# Minibinder mutations against a DUF4082 protein

The target is a DUF4082 domain-containing protein from Sphingomonas montanisoli.

Target sequence: MQIDETYANFALLAKVTVTTDLVGVQIGAYLNVTGDTPIIAIRSETHFVAHQFTTRSGSSWSFFVQAFNADGTLASGADITCYVYDKPWALVGPFGYGLAVWDAAGALTFHSSRRYLRVEALLTGADYRTSLPAATYPAGRTYAVIPAKLIGTIDVDSVASGSIGEYINSFFMQILGFKFGATTLSGADCLAVEDVQTSTTPNIPEHYDYVDYAYLVVDVTHQ

Starting binder: SRRVERIARELKQELDARYGEVEERIFRIRANGHTAYFIIFKYDDVHFLFLYDDDGNLLFEYFVR

This is the structural model for those sequences.
Amino acid sequence: MQIDETYANFALLAKVTVTTDLVGVQIGAYLNVTGDTPIIAIRSETHFVAHQFTTRSGSSWSFFVQAFNADGTLASGADITCYVYDKPWALVGPFGYGLAVWDAAGALTFHSSRRYLRVEALLTGADYRTSLPAATYPAGRTYAVIPAKLIGTIDVDSVASGSIGEYINSFFMQILGFKFGATTLSGADCLAVEDVQTSTTPNIPEHYDYVDYAYLVVDVTHQ
Amino acid sequence: SRRVERIARELKQELDARYGEVEERIFRIRANGHTAYFIIFKYDDVHFLFLYDDDGNLLFEYFVR
Repeated sequence: MQIDETYANFALLAKVTVTTDLVGVQIGAYLNVTGDTPIIAIRSETHFVAHQFTTRSGSSWSFFVQAFNADGTLASGADITCYVYDKPWALVGPFGYGLAVWDAAGALTFHSSRRYLRVEALLTGADYRTSLPAATYPAGRTYAVIPAKLIGTIDVDSVASGSIGEYINSFFMQILGFKFGATTLSGADCLAVEDVQTSTTPNIPEHYDYVDYAYLVVDVTHQ
Repeated sequence: SRRVERIARELKQELDARYGEVEERIFRIRANGHTAYFIIFKYDDVHFLFLYDDDGNLLFEYFVR
């Protein structure tokens, strides 16, 4: 997903609260939407939250969102507020009075009765681990985050178990999580995927850094 | 999983056709009584990440630099 001014015309498609639970090897929640090019903003005041993926089949899109405890571990039963935005022509239903704008192909590009994406900030940098989210915002406004890319690390390792020919193999995926207070945004390094197993074949150690970051802070007040 | 092995081969064939030749890494993930496969394809500094459950359902994908 490219973050630039093209999202300035995105309108609110849905506001949905999802609750995390066990999903196979993961803990999180699916948010499934029908749309053109939906994007989501996420918010929680109780947990760090992250958007892990977007998958698509035709006009059907699936997002997976996760919540994390203060120590960075996965949380089940946690609520995540999701704000789904899409291009104006993807929204269905009757329009009230107002101004409408159409492109040359007849697609709706603006209607004054809709709620639009309001970008407060774009934050980028080389390494999230040295510059975790830490911001203060005016009282009386509500914000959410749109992660623009995967921000995290993958660490694959192997250590001897203490028994001859036996290894403890590990796979850890860390991801940047976001948490809102009354007037604050904070971040944490969170453990999104964890596997630890014994094996007679050691993992070859590997490390993947996707640590350059890009995310939007969006104003979702009255949405 | 034989189904995930087939999927991984098909993905690699498609990516190889598009990018020349990609490196492949497959990691088996076991948690909560379930099994899944984390697949990473690498072409230069561009990585394609996939997580499939044991039945071959796609759980997530990423395209990253």

All structures here are computed, as is every verdict on whether a mutation helps, harms or preserves binding; nothing is measured.

## p.Arg25Glu, p.Leu49Glu and p.Leu51Ala

Mutating Arg25 and Leu49 to glutamate and Leu51 to alanine gives a far poorer predicted binder than the starting design, with no reliable placement on the target. Binder Arg25 normally forms a salt bridge with target Glu206, which a glutamate would probably repel. The two leucines lie against target Tyr210 and Gln26, so lost packing may also contribute.

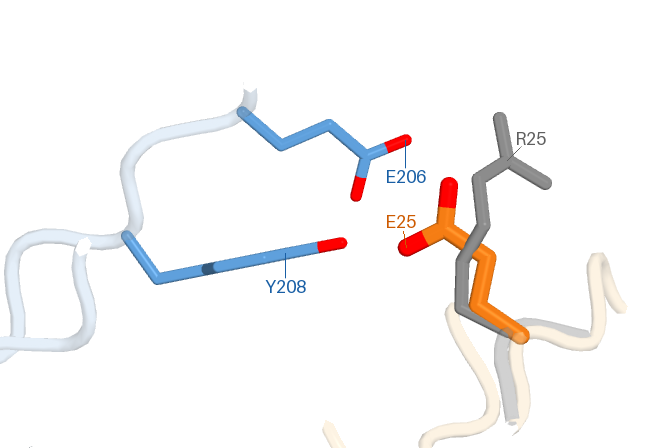
Binder p.Arg25Glu overlaid on the earlier pose near target Glu206 and Tyr208, with the old side chain gray, the new one orange and target residues blue. These views use one predicted model apiece and draw its polar contacts as dashes; the description keeps to bonds found in a majority of the models.

## p.Asn32Gly

With p.Asn32Gly alone, the mutant comes out far behind in the prediction, and its binding mode is uncertain. In the current lead, still the starting design, this loop asparagine touches target Leu22 and hydrogen-bonds to the backbone of target Gly24. Glycine has no side chain to offer and may also loosen the loop.

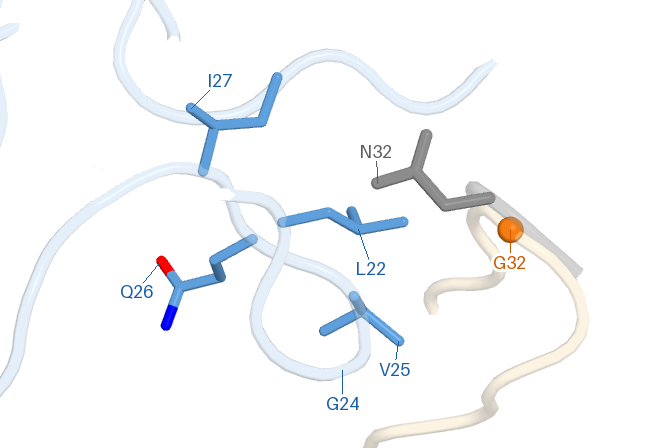
Binder p.Asn32Gly near target Leu22, Gly24 and Val25.

## p.Arg28Pro and p.Tyr62Arg

Combining p.Arg28Pro with p.Tyr62Arg leaves predicted binding about level, and neither is kept. Binder position 28, in strand 1, only grazes the target with either residue. In strand 4, Arg62 preserves the tyrosine's hydrogen bond to the target's Gln52 backbone, but gives up the bond to His51 and the packing on Gln52, Phe53 and Leu150. The contacts do not explain why this costs so little.

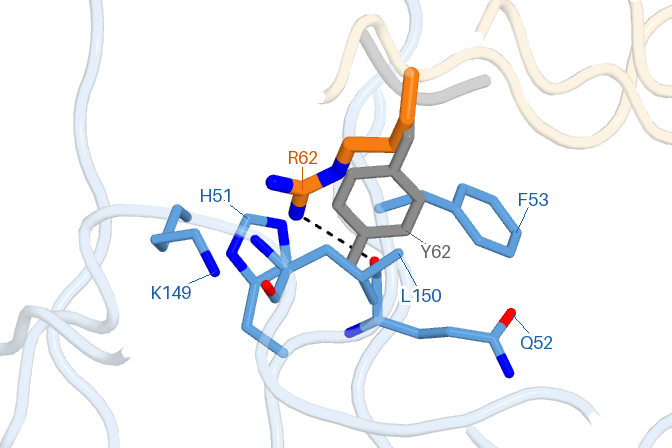
Binder p.Tyr62Arg near target His51, Gln52, Phe53 and Leu150.

## p.Arg25Tyr and p.Phe60Arg

The p.Arg25Tyr, p.Phe60Arg mutant is a much poorer predicted binder and cannot be docked with confidence. Tyrosine cannot replace the salt bridge to target Glu206, while arginine brings a charge where the binder's phenylalanine rests on target Gln52 and Phe53. Either could be responsible.

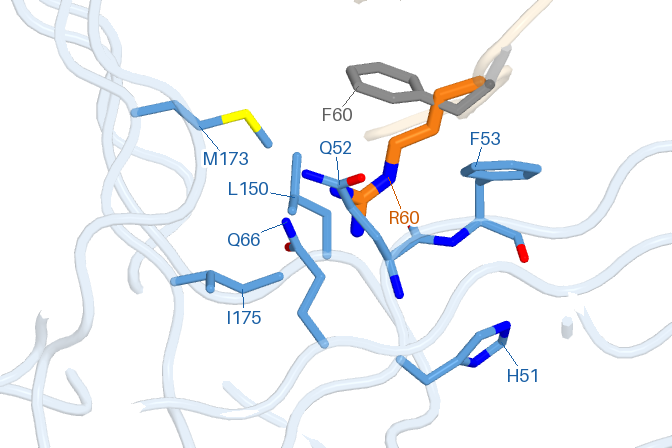
Binder p.Phe60Arg overlaid on the earlier pose near target Gln52, Phe53 and Met173.

## p.Arg25Pro

On its own, p.Arg25Pro puts the design far behind in the prediction, without a dependable pose. Proline could distort strand 1, but all three replacements of binder Arg25 also remove the positive charge facing target Glu206, which suggests a shared cause.

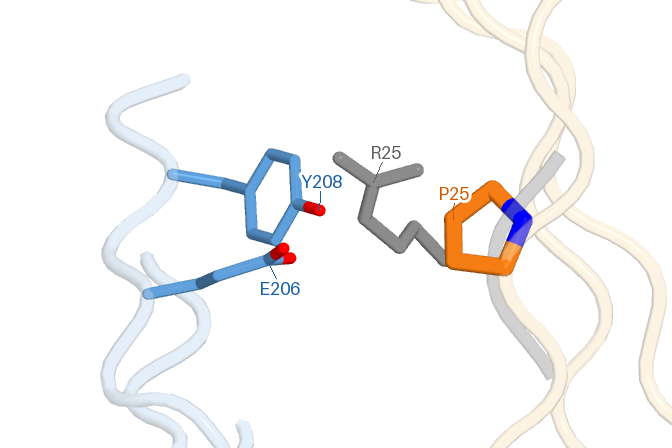
Binder p.Arg25Pro overlaid on the earlier pose near target Glu206 and Tyr208.

## p.Lys42Arg and p.Glu61Leu

Together, p.Lys42Arg and p.Glu61Leu make a poorer predicted binder. Binder Lys42, in strand 2, lies against target Tyr208, whereas arginine finds no lasting partner despite carrying the same charge. Position 61 has little contact before or after. Binder Leu51 also leaves target Gln26, and new contacts from binder Phe27 and Arg30 apparently do not compensate.

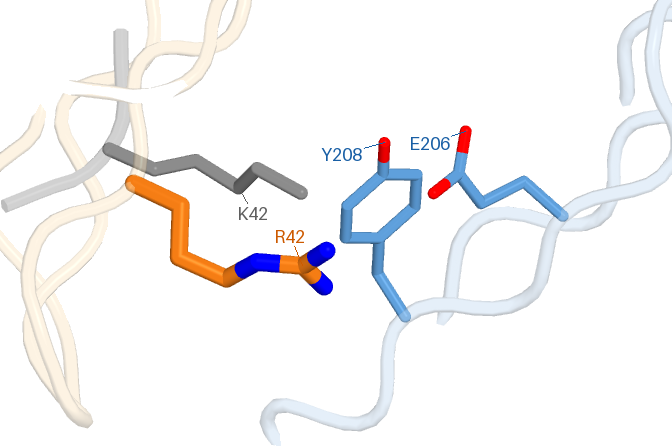
Binder p.Lys42Arg near target Glu206 and Tyr208.

## p.Arg30Ile, p.Phe38Leu and p.Leu59Asn

The mutant carrying p.Arg30Ile, p.Phe38Leu and p.Leu59Asn falls far behind in the prediction and has no trustworthy pose. Isoleucine cannot make binder Arg30's side-chain hydrogen bond to target Gln197. Leucine may underfill the hydrophobic patch of target Ile154, Phe171 and Met173 that binder Phe38 covers. Binder Leu59 has little contact to lose, but the three effects cannot be separated.

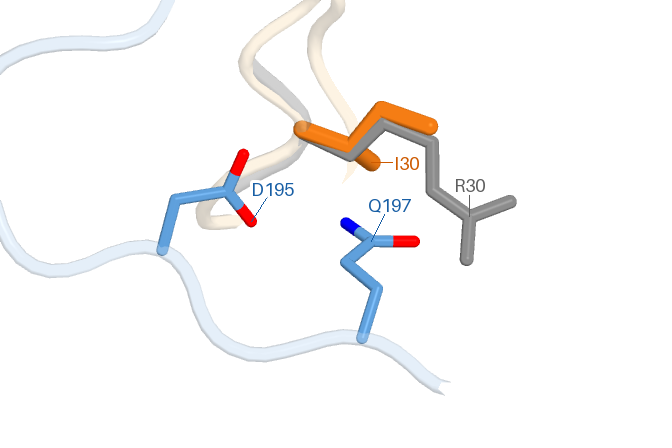
Binder p.Arg30Ile near target Asp195 and Gln197.

## p.Phe27His, p.Phe38Lys and p.Leu49Lys

Introducing p.Phe27His, p.Phe38Lys and p.Leu49Lys yields a far poorer predicted binder, with no convincing complex. The original residues line up across strands 1 to 3: Phe27 meets target Val156 and Phe171, Phe38 the adjoining hydrophobic patch, and Leu49 target Tyr210. Burying polar or charged groups against this surface would probably cost them their water without supplying partners.

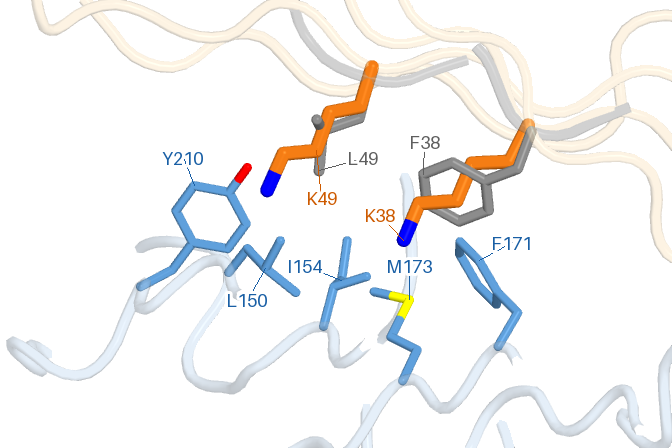
Binder p.Phe38Lys and p.Leu49Lys overlaid on the earlier pose near target Ile154, Phe171, Met173 and Tyr210.

## p.Leu59Phe and p.Tyr62His

With p.Leu59Phe and p.Tyr62His, the mutant comes out ahead in the prediction and becomes the current lead. Leu59 only brushes the target, but the larger phenylalanine reaches target Val23, Gly24, Val25, Gln26 and Tyr30. His62 retains the bond to the target's Gln52 backbone and the packing on Gln52 and Leu150, while losing His51 and Phe53. Binder Asn32 shifts its hydrogen bond to the backbone of target Val25. The new packing at position 59 is a plausible cause, though it is not tested alone.

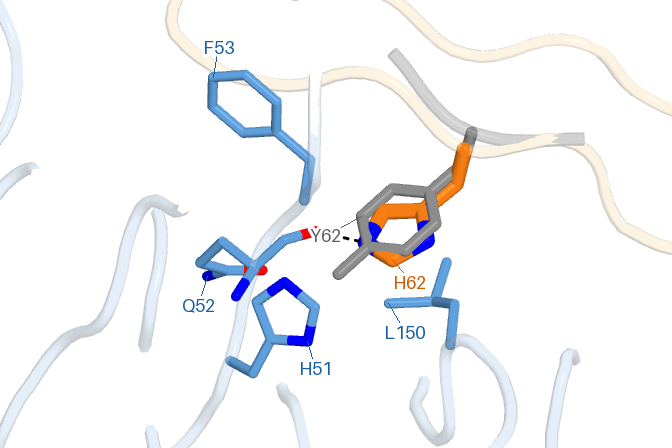
Binder p.Tyr62His near target His51, Gln52, Phe53 and Leu150.

## p.Phe27Leu and p.Arg30Leu

Adding p.Phe27Leu and p.Arg30Leu makes a much poorer predicted binder than the current lead. Binder Leu27 still touches target Val156 and Phe171, and Leu30 keeps its backbone bond to target Asp195 while adding packing on Gln197. Elsewhere, binder Phe38 loses target Met173 and binder Lys42 loses a salt bridge with target Glu206. These shifts do not clearly account for so large a drop.

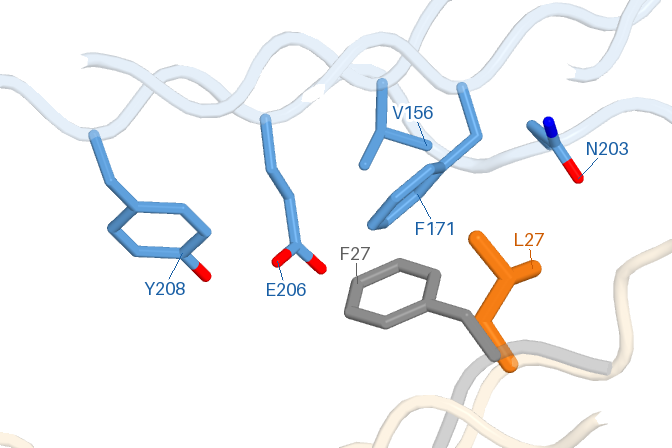
Binder p.Phe27Leu near target Val156, Phe171 and Tyr208.

## p.Ala31Leu

The single mutation p.Ala31Leu comes out far ahead in the prediction and joins the current lead. Alanine at this strand 1 position touches only target Val25; leucine also reaches Val193, probably filling spare hydrophobic space. Binder His34 now meets target Val25, and binder Phe27 meets target Glu206. The gain comes despite losing the salt bridge between binder Lys42 and target Glu206.

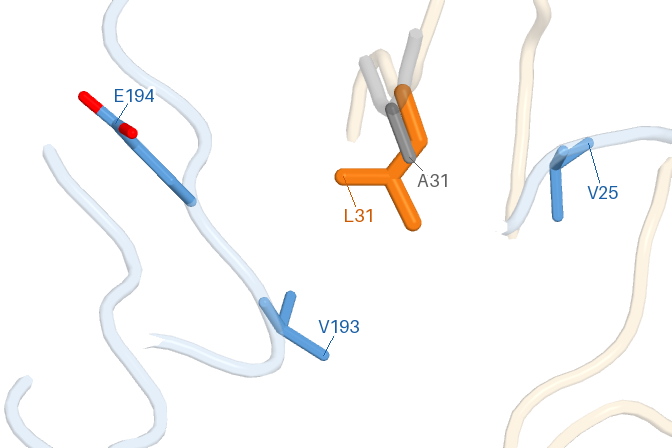
Binder p.Ala31Leu near target Val25 and Val193.

## p.Phe60His and p.Glu61Tyr

Pairing p.Phe60His with p.Glu61Tyr leaves the prediction essentially unchanged, so the current lead stands. Binder His60 keeps target Gln52 but trades packing on Leu150 and Met173 for a hydrogen bond to Gln26. Binder Tyr61 exchanges contact with target Phe53 for a backbone-to-backbone bond with Gln52. The polar gains may offset the lost packing.

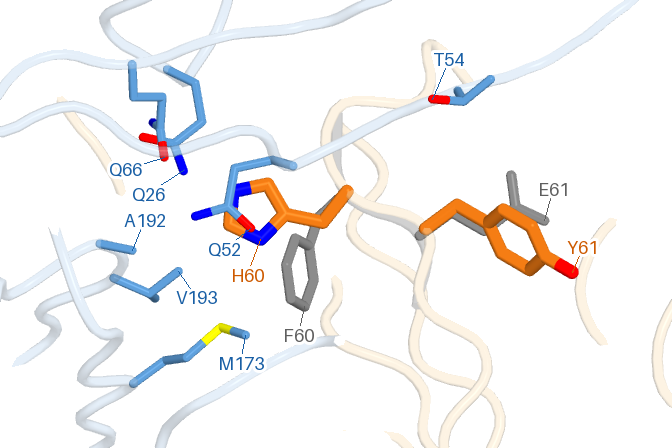
Binder p.Phe60His and p.Glu61Tyr near target Gln26, Gln52 and Met173.

## p.Ala36Val, p.Phe60Met and p.Phe63Glu

The combination of p.Ala36Val, p.Phe60Met and p.Phe63Glu is a better predicted binder, and all three enter the current lead. Binder Val36 offers target Val25 more hydrophobic bulk than alanine does. Flexible Met60 keeps target Gln52 and Met173 but releases Leu150, while position 63 has no persistent contact either way. Binder Phe59 gains a backbone hydrogen bond to target Gln26, and binder His62 picks up target Phe53, although Leu31 slips off target Val193. No single mutation can be credited.

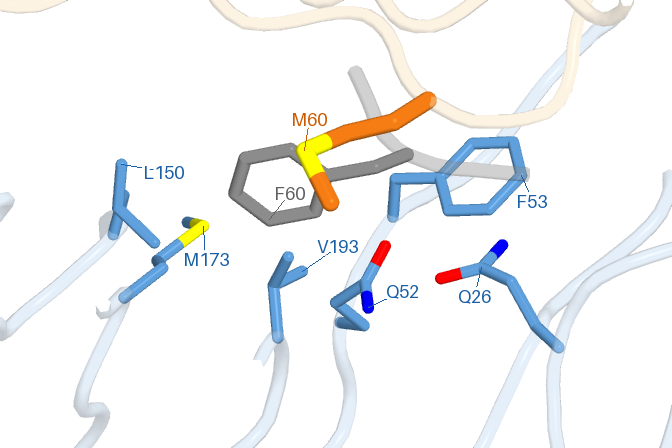
Binder p.Phe60Met near target Gln52, Leu150 and Met173.

## p.Ile40Val, p.Phe59Met and p.Glu61Lys

With p.Ile40Val, p.Phe59Met and p.Glu61Lys, the mutant comes out behind in the prediction. Binder Val40 still meets target Tyr208, and position 61 remains marginal. Met59 keeps target Val25 and the backbone bond to Gln26, but swaps packing on Gly24 for Gln26. Binder Phe38 and Leu51 lose target Met173 and Gln26, respectively, so looser packing may outweigh new polar contacts elsewhere.

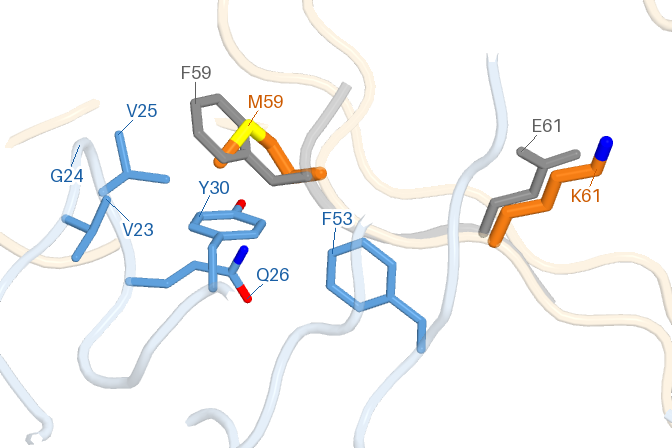
Binder p.Phe59Met and p.Glu61Lys near target Gly24, Val25, Gln26 and Phe53.

## p.Leu31Ala and p.His47Phe

Combining p.Leu31Ala with p.His47Phe gives a far poorer predicted binder whose position on the target is uncertain. Alanine undoes the helpful enlargement beside target Val25. Binder His47, in strand 3, lies against target Tyr208 and Tyr210 and hydrogen-bonds to the latter, which phenylalanine cannot do. Earlier leads dock with Ala31, so losing the histidine probably contributes.

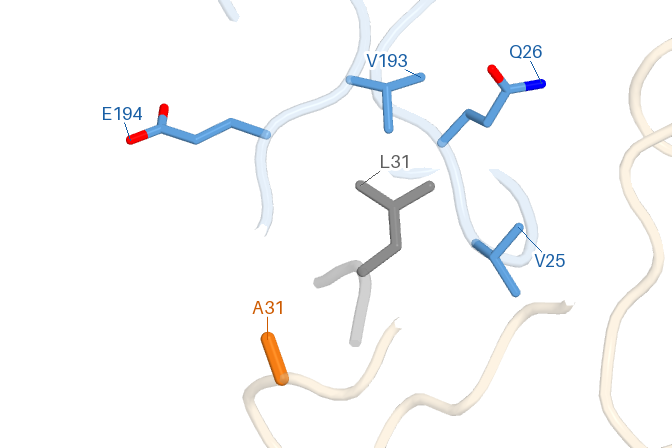
Binder p.Leu31Ala overlaid on the earlier pose near target Val25 and Val193.

## The resulting design

The best design carries p.Ala31Leu, p.Ala36Val, p.Leu59Phe, p.Phe60Met, p.Tyr62His and p.Phe63Glu. It is a far better predicted binder than the starting design, with a confidently modelled interface.

Its sequence: SRRVERIARELKQELDARYGEVEERIFRIRLNGHTVYFIIFKYDDVHFLFLYDDDGNLFMEHEVR

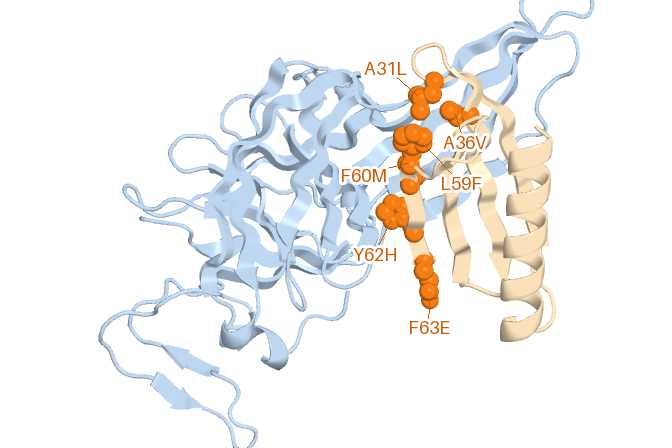
The final complex, with the target pale blue, the binder pale orange and side chains that differ from the start as orange spheres.

## What the target wants

The predictions favor a hydrophobic sheet face. Binder Phe27, Ile29, Phe38 and Leu49 cover target Ile154, Val156, Phe171, Met173 and Tyr210, while binder Ile40 and Lys42 lie against target Tyr208. They also favor nonpolar bulk around target Val25, from binder Leu31, Val36 and Phe59; only leucine's benefit is shown in isolation.

Around this core, the predictions favor a positive Arg25 opposite target Glu206, Asn32 bonding to the target's loop backbone, and His47 bonding to target Tyr210. Binder positions 60 and 62, beside target Gln52, appear more tolerant, with methionine and histidine in the best design.

The changes to avoid are removing Arg25 or Asn32 and, on evidence from combined mutations, shrinking Phe27 or Phe38, placing charges at 38 or 49, or replacing Arg30 or His47 with nonpolar residues.